# Design review: a nanobody against a Pseudomonas anti-anti-sigma factor

The starting design was a 124-residue nanobody (VHH) that could not be placed with confidence on its target, an anti-anti-sigma factor from Pseudomonas. All structures and binding effects described here were computed, not measured.

Target sequence: MIAAESQNGVTRMAVQGEMTIYTAAELAAAWRPWLANPQSWELDLTQVPEMDGAGLQLLLLAQRELSAAGVALSLLATSPAVEQVLELCRLNSHFQGQHRA

Starting design: EVQLLESGGGLVQPGGSLRLSCAASGFTFSSFGMSWVRQAPGKGPEWVSGINRNSGYTYYARSVEGRFTISRDNSKNTLYLQMNSLRAEDTAVYYCAKGLVIGFGGGSKFSAHRGQGTLVTVSS

Structure prediction before any mutation:
């Protein structure tokens, strides 16, 4: 489930619940209106307890759509599950992460 | 209101070092990831580095890995970028941004919460 609002030219969006194969279609449908003529997105993913490859693909789709529209995508904060997936993705495609404790 | 103020830029010779700072206010700094983004004259924005809220993960663009180090001090609401072994191609306005910025538009402008930028010029 999502909660989204526009403030100061930015869409602030919180995702509550899993970003997985089981929820991806519902999340995609919820995101679609916000991808039409979009503003920059600020995502709060702290309430996402589980993420899989389908969830990652949906995030990458949003990235591509927003980039094509000339606006930015930013992850304000992430859960441990999301951070783990992003670490693997970033090492292989766009970013190189270095874990430090 | 979110406010970000970058500082520490300047003119430096190739091979030199600079440390950028970003003072943050208007939000709970320790609750958010942060990024550095740069924009060279006449070019689109380029992501440089990111850090999660507790410094557990740091991320770098391939062009700066091994030379730049991102850090933060949550007690001072400050983000840092240590830049070593600077090259002419590092010349840009450097912005700090709230969140892990993972996508930019195709134009020359990004609209995420960011500061005014600090200019780094690397020239002999």
């Amino acid at each position: 489930m999502i909660a989204a609002e526009s403030q100061n030219g930015v869409t602030r969006m919180a995702v509550q619940g899993e970003m997985t194969i089981y929820t991806a279609a519902e999340l995609a449908a919820a995101w679609r209106p916000w991808l039409a003529n979009p503003q920059s997105w600020e995502l709060d993913l702290t309430q996402v307890p589980e993420m899989d490859g389908a969830g990652l693909q949906l995030l990458l789709l949003a990235q591509r759509e927003l980039s094509a529209a000339g606006v930015a995508l930013s992850l304000l904060a992430t859960s441990p599950a999301v951070e783990q997936v992003l670490e693997l993705c970033r090492l292989n495609s766009h970013f190189q992460g270095q874990h430090r404790a | 209101e979110v406010q970000l103020l970058e500082s520490g830029g300047g003119l430096v010779q190739p091979g030199g070092s600079l440390r950028l700072s970003c003072a943050a206010s208007g939000f709970t700094f320790s609750s958010f990831g942060m990024s550095w983004v740069r924009q060279a004259p006449g070019k689109g924005p380029e992501w440089v580095s990111g850090i999660n809220r507790n410094s557990g993960y740091t991320y770098y663009a391939r062009s700066v890995e091994g030379r730049f180090t991102i850090s933060r001090d949550n007690s001072k609401n400050t983000l840092y970028l240590q830049m070593n072994s600077l090259r002419a191609e590092d010349t840009a306005v450097y912005y700090c941004a709230k969140g892990l910025v993972i996508g930019f538009g195709g134009g020359s402008k990004f609209s995420a919460h960011r500061g005014q930028g600090t200019l780094v010029t690397v020239s002999s």

Numbering runs sequentially along each chain and follows no antibody scheme. Residues belong to the binder unless marked as the target's. Each step was made on, and compared with, the best design so far, called the reference.

Step 1. The predicted binding call for V101→I + I102→L + S111→L was a loss. These CDR3 substitutions reshaped two aliphatic side chains and added a third. Neither design had a reliable pose, so no contact could explain the result.

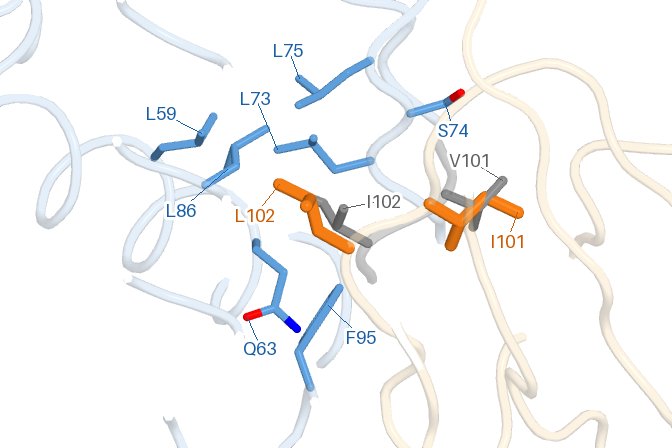
I102→L and V101→I near target L59, L73, L75 and F95, with old side chains gray, new ones orange and target residues blue. Only one of the repeated predictions is pictured each time, with dashes for its possible hydrogen bonds; only those that persist from model to model count as bonds in the text.

Step 2. The Y57→V + G106→A + F110→V variant was expected to bind more weakly than the reference. It removed aromatic rings from CDR2 and CDR3 and replaced a flexible glycine. Its placement remained uncertain, and the starting design stayed the reference.

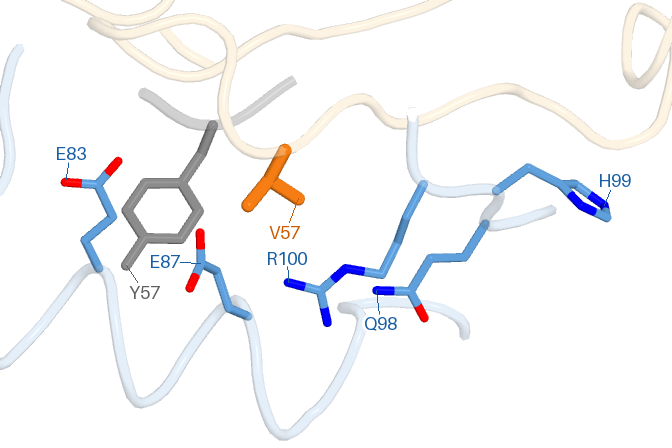
Y57→V near target E83 and E87.

Step 3. For G33→K, predicted binding strength grew greatly. The nanobody now took a defined pose, in which this CDR1 lysine formed a salt bridge with target E83, lay against target T78 and hydrogen-bonded backbone to backbone with target L76. A long, positive side chain probably supplied an anchor that glycine could not. This variant became the reference.

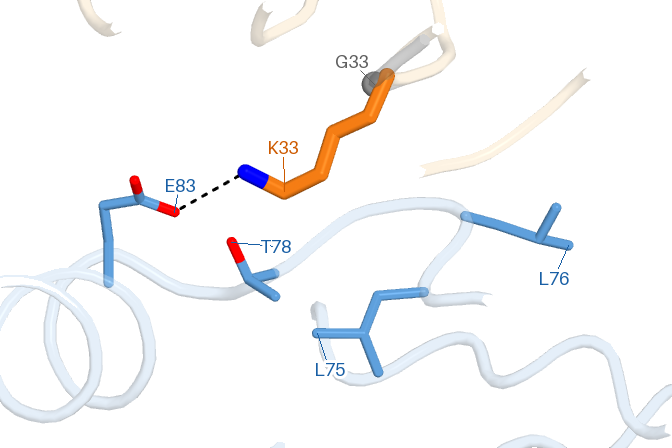
G33→K with target L75, L76, T78 and E83.

Step 4. Modelled binding with G56→V held about level. Neither residue at this CDR2 position made lasting contact with the target, so the added hydrophobic surface apparently had nothing to meet. G56 was retained.

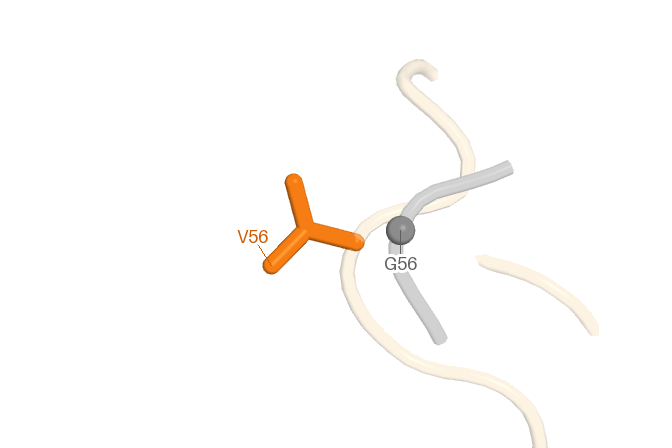
G56→V, with no target residue near enough to draw.

Step 5. Predicted binding by the G99→A variant trailed far behind that of the reference. G99, in CDR3, had just grazed target strand residues S74, L75 and L76, and with alanine the pose became unreliable. There may have been no room for a methyl group, or the loop may have needed glycine's backbone freedom.

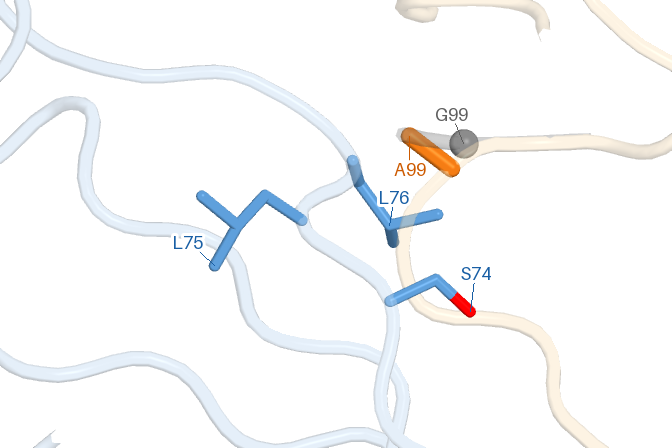
G99→A laid onto the reference pose, beside target S74, L75 and L76.

Step 6. The computed call for A112→G was essentially no change in binding. In CDR3, alanine had rested on target V10 and E42, whereas glycine only brushed target S40 and A72. The pose shifted and G106 gained a backbone hydrogen bond with target S67, perhaps in compensation. A112 stayed.

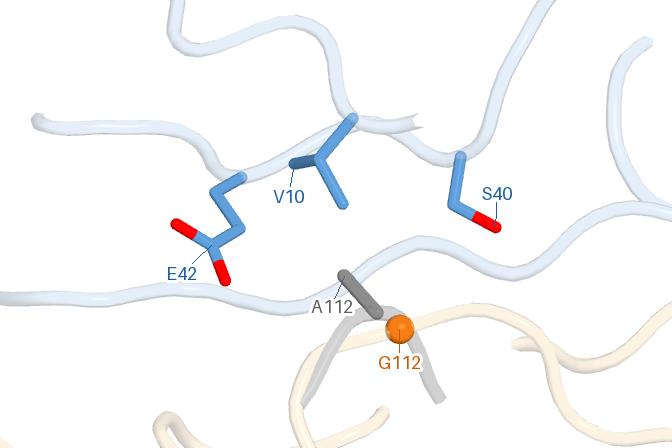
A112→G with target V10, S40 and E42.

Step 7. The I102→V variant was expected to bind more weakly. I102, in CDR3, had nestled against a hydrophobic patch formed by target L59, L73, L75 and F95. Valine kept the backbone pairing with target L73 but, being a carbon shorter, no longer reached target L59, a likely source of the loss.

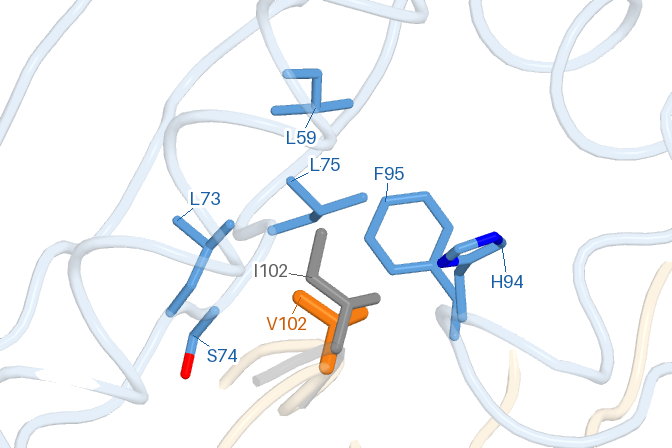
I102→V among target L59, L73, L75 and F95.

Step 8. For G99→Q, predicted binding strength shrank sharply. Glycine's light contact with target S74 to L76 again gave way to an uncertain pose. That both a small nonpolar side chain and a longer polar one did this suggested a need for glycine itself.

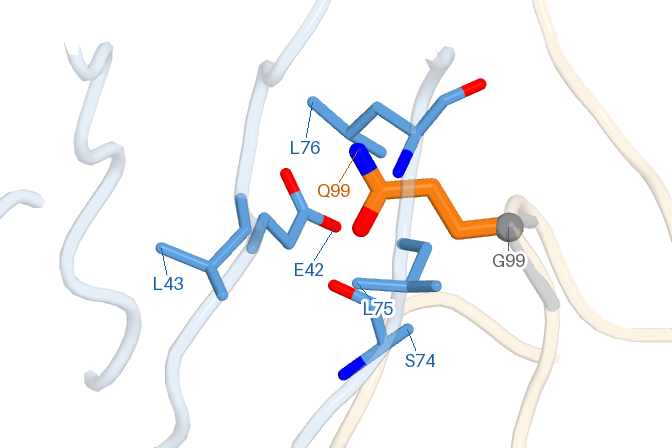
G99→Q laid onto the reference pose, near target E42, S74, L75 and L76.

Step 9. Modelled binding with Y57→S + T58→H improved. In CDR2, tyrosine had leaned on target E83 and E87, while serine hydrogen-bonded to both, plausibly a better match for carboxylates. Position 58 traded faint contact with target R100 and A101 for faint contact with target R90, and binder L100 gained packing against target L75. Neither substitution was tested alone, and both were carried forward.

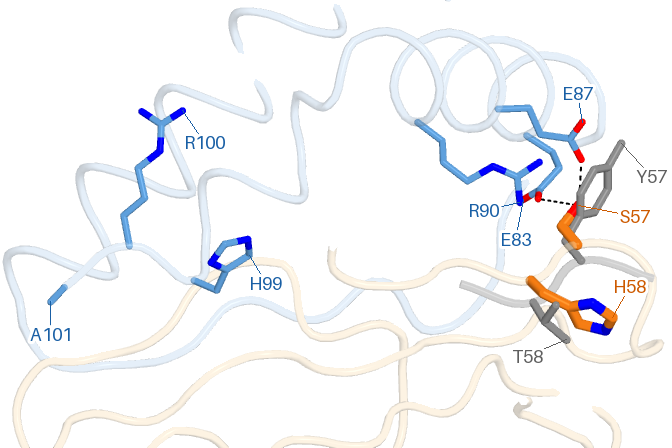
Y57→S and T58→H with target E83, E87, R90, R100 and A101.

Step 10. Predicted binding by the V101→I + I102→L + K109→A variant trailed that of the new reference. The backbones of I101 and L102 bonded to target Q96, which framework W47 also met, but position 102 lost target L59 and Q63. Position 109 had no stable contact before or after. Poorer seating at 102 was a possible cause.

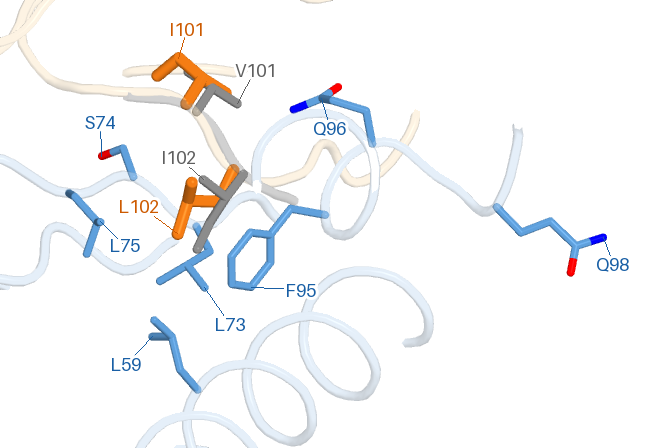
I102→L and V101→I with target L59, L73, F95 and Q96.

Step 11. The computed binding call for I102→L alone was a loss. Leucine touched the same hydrophobic patch and still paired with target L73, but the backbone hydrogen bond to target Q63 disappeared. Since the two residues are isomers, the position of the branch seemed to matter.

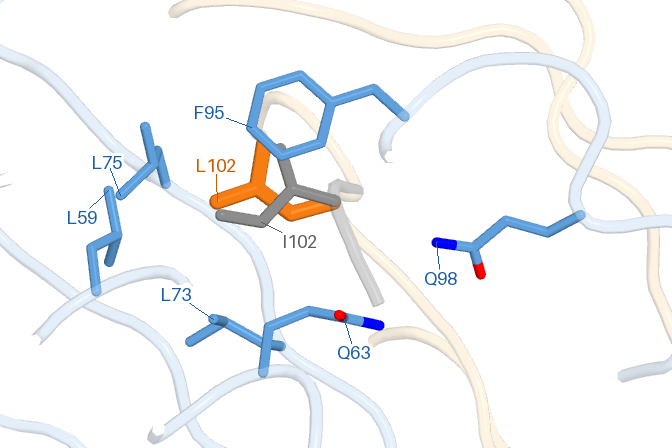
I102→L with target L59, Q63, L73, L75 and F95.

Step 12. The V101→I + I102→L + F104→L variant was expected to bind about as tightly as the reference. I101 settled against target S74, and the backbone at 102 exchanged target Q63 for Q96. Position 104 lost its backbone bond to target S67 and only skimmed the surface. The substitutions at 101 and 104 together apparently offset the cost of I102→L, but the reference stood.

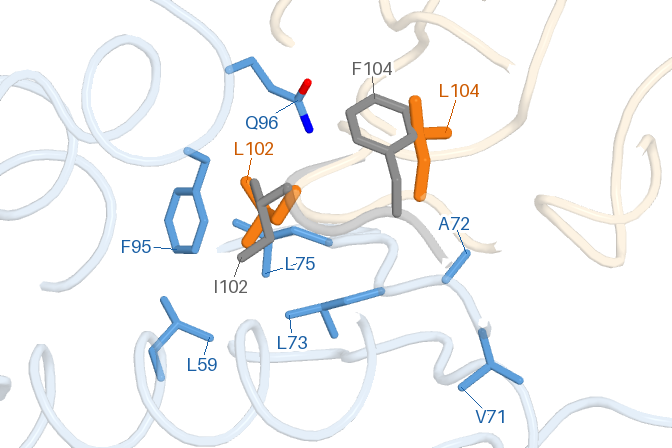
I102→L and F104→L with target L59, V71, A72, L73 and Q96.

Step 13. For R53→H + S57→L + F104→R, predicted binding strength shrank. Position 53 lost a glancing contact with target A77, L57 met target E83 and E87 without hydrogen bonds, and position 104 lost its bond to target S67. The pose moved and, despite new contacts elsewhere, G103 and G105 lost their backbone pairing with target L73 and V71. No single cause could be separated out.

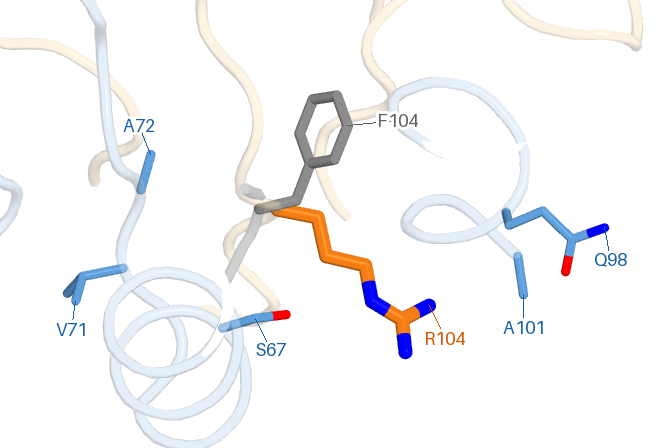
F104→R near target S67, V71 and A72.

Step 14. Modelled binding with I102→F worsened greatly. The ring reached target N92, but contact with target L59 and Q63 was lost. The pose shifted, again unpairing G103 and G105 from the target backbone. Phenylalanine was probably too bulky to occupy the patch while CDR3 stayed aligned with the strand.

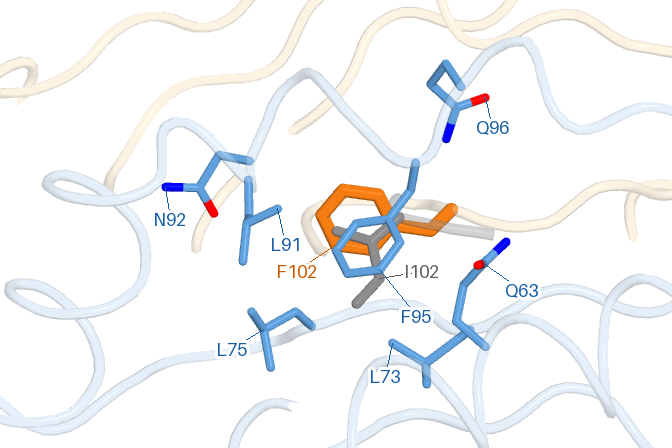
I102→F with target L73, L75, N92 and F95.

Step 15. Predicted binding by the S57→L + F110→Y + A112→N variant fell short of the reference's. Leucine again replaced hydrogen bonds to target E83 and E87 with nonpolar contact. In CDR3, position 110 lost its slight touch on target A72, and N112 only grazed target V10, where alanine had packed. Any of these could have contributed.

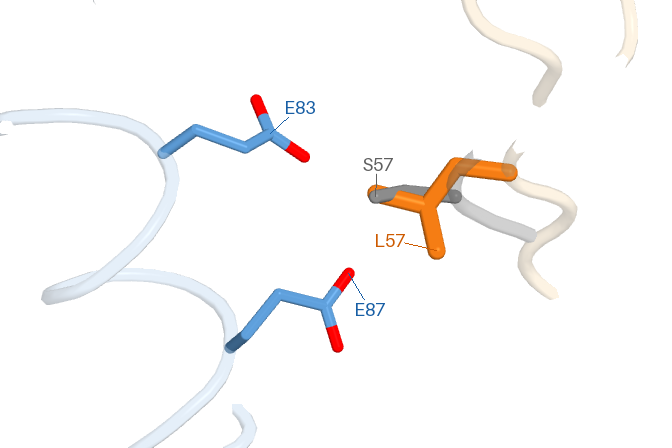
S57→L beside target E83 and E87.

Step 16. The computed binding call for H58→Q + H113→R was a loss. In CDR3, arginine turned a hydrogen bond with target E42 into a salt bridge, while position 58 lost its light contact with target R90. N52 and Y59 gained hydrogen bonds, but S57 lost its bond to target E83 and L100 its packing on target L75. The new charge pair was apparently not enough to offset the other changes.

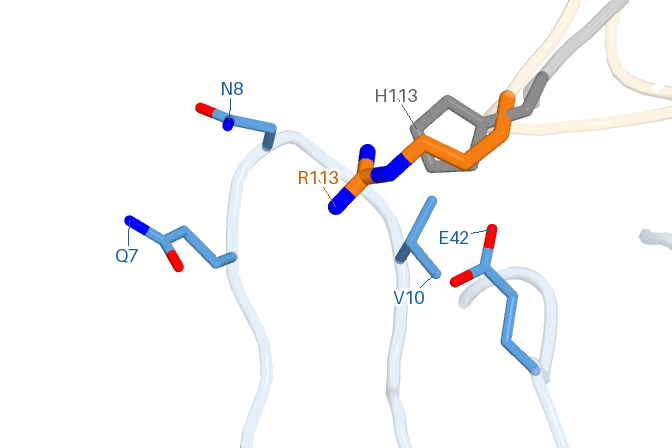
H113→R with target Q7, N8, V10 and E42.

Step 17. The Y59→N + I102→F variant was expected to bind far more weakly. Y59, in CDR2, had hydrogen-bonded to target E83 and rested on target R90, and the variant had no dependable pose. I102→F alone had already been very costly, so the share due to Y59→N remained unknown.

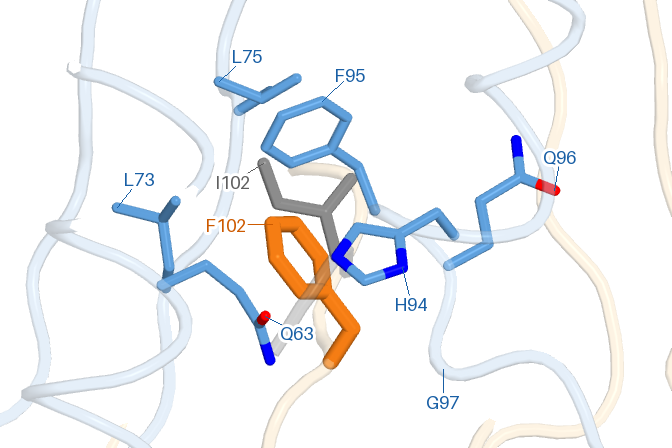
I102→F near target Q63, L73, L75 and F95.

Step 18. For F32→I + V101→I + F104→L, predicted binding strength grew. In CDR1, I32 lay on target L76 as phenylalanine had, and I101 made only light contacts. L104 kept the backbone bond to target S67 and added packing against target H99. K33 spread onto target L75 and A77 and N52 bonded to target E83, though L100 lost its packing on target L75. The gain may have reflected a closer overall fit, and all three substitutions entered the reference.

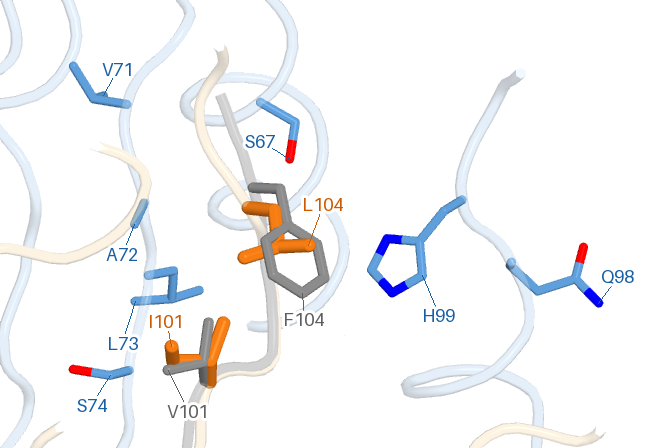
F104→L and V101→I with target S67, L73, S74 and H99.

Step 19. Modelled binding with L104→T worsened. Threonine lost both the packing on target H99 and the backbone bond to target S67, leaving marginal contact with target V71 and A72. The shorter, more polar side chain probably held this part of CDR3 less well, and L104 was retained.

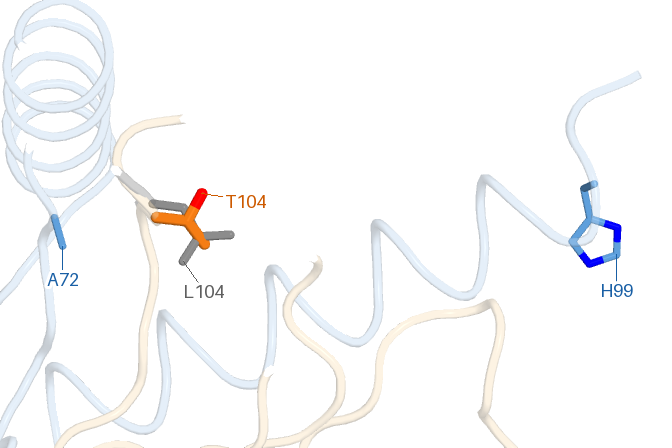
L104→T with target A72 and H99.

The best design came from step 18 and carried F32→I + G33→K + Y57→S + T58→H + V101→I + F104→L. It was predicted to bind far better than the start, with moderate confidence in the modelled interface.

Final design: EVQLLESGGGLVQPGGSLRLSCAASGFTFSSIKMSWVRQAPGKGPEWVSGINRNSGSHYYARSVEGRFTISRDNSKNTLYLQMNSLRAEDTAVYYCAKGLIIGLGGGSKFSAHRGQGTLVTVSS

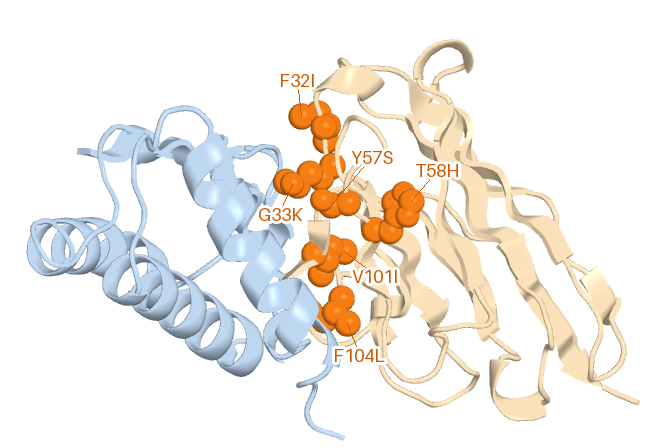
The whole final complex, with the target pale blue, the binder pale orange and side chains that differ from the start as orange spheres.

The predictions favored a CDR3 running along the target's strand, with the backbones of L100, I102 and G103 paired to target L75 and L73. They preferred glycine at 99, isoleucine at 102 for the patch of target L59, L73, L75 and F95, and leucine over threonine at 104. Farther along, A112 rested on target V10, although glycine was tolerated there.

They also favored positive or hydrogen-bonding side chains opposite the target's glutamates. K33, bridging to target E83, gave the clearest single gain, with hydrophobic I32 beside it on target L76. N52, S57 and Y59 supplied hydrogen bonds around target E83 and E87, while K98 and H113 met target E42. The changes to avoid, by these predictions, were a side chain at 99 and a shorter, differently branched or aromatic residue at 102. Leucine at 57 also looked unfavorable, though it was tried only in combination.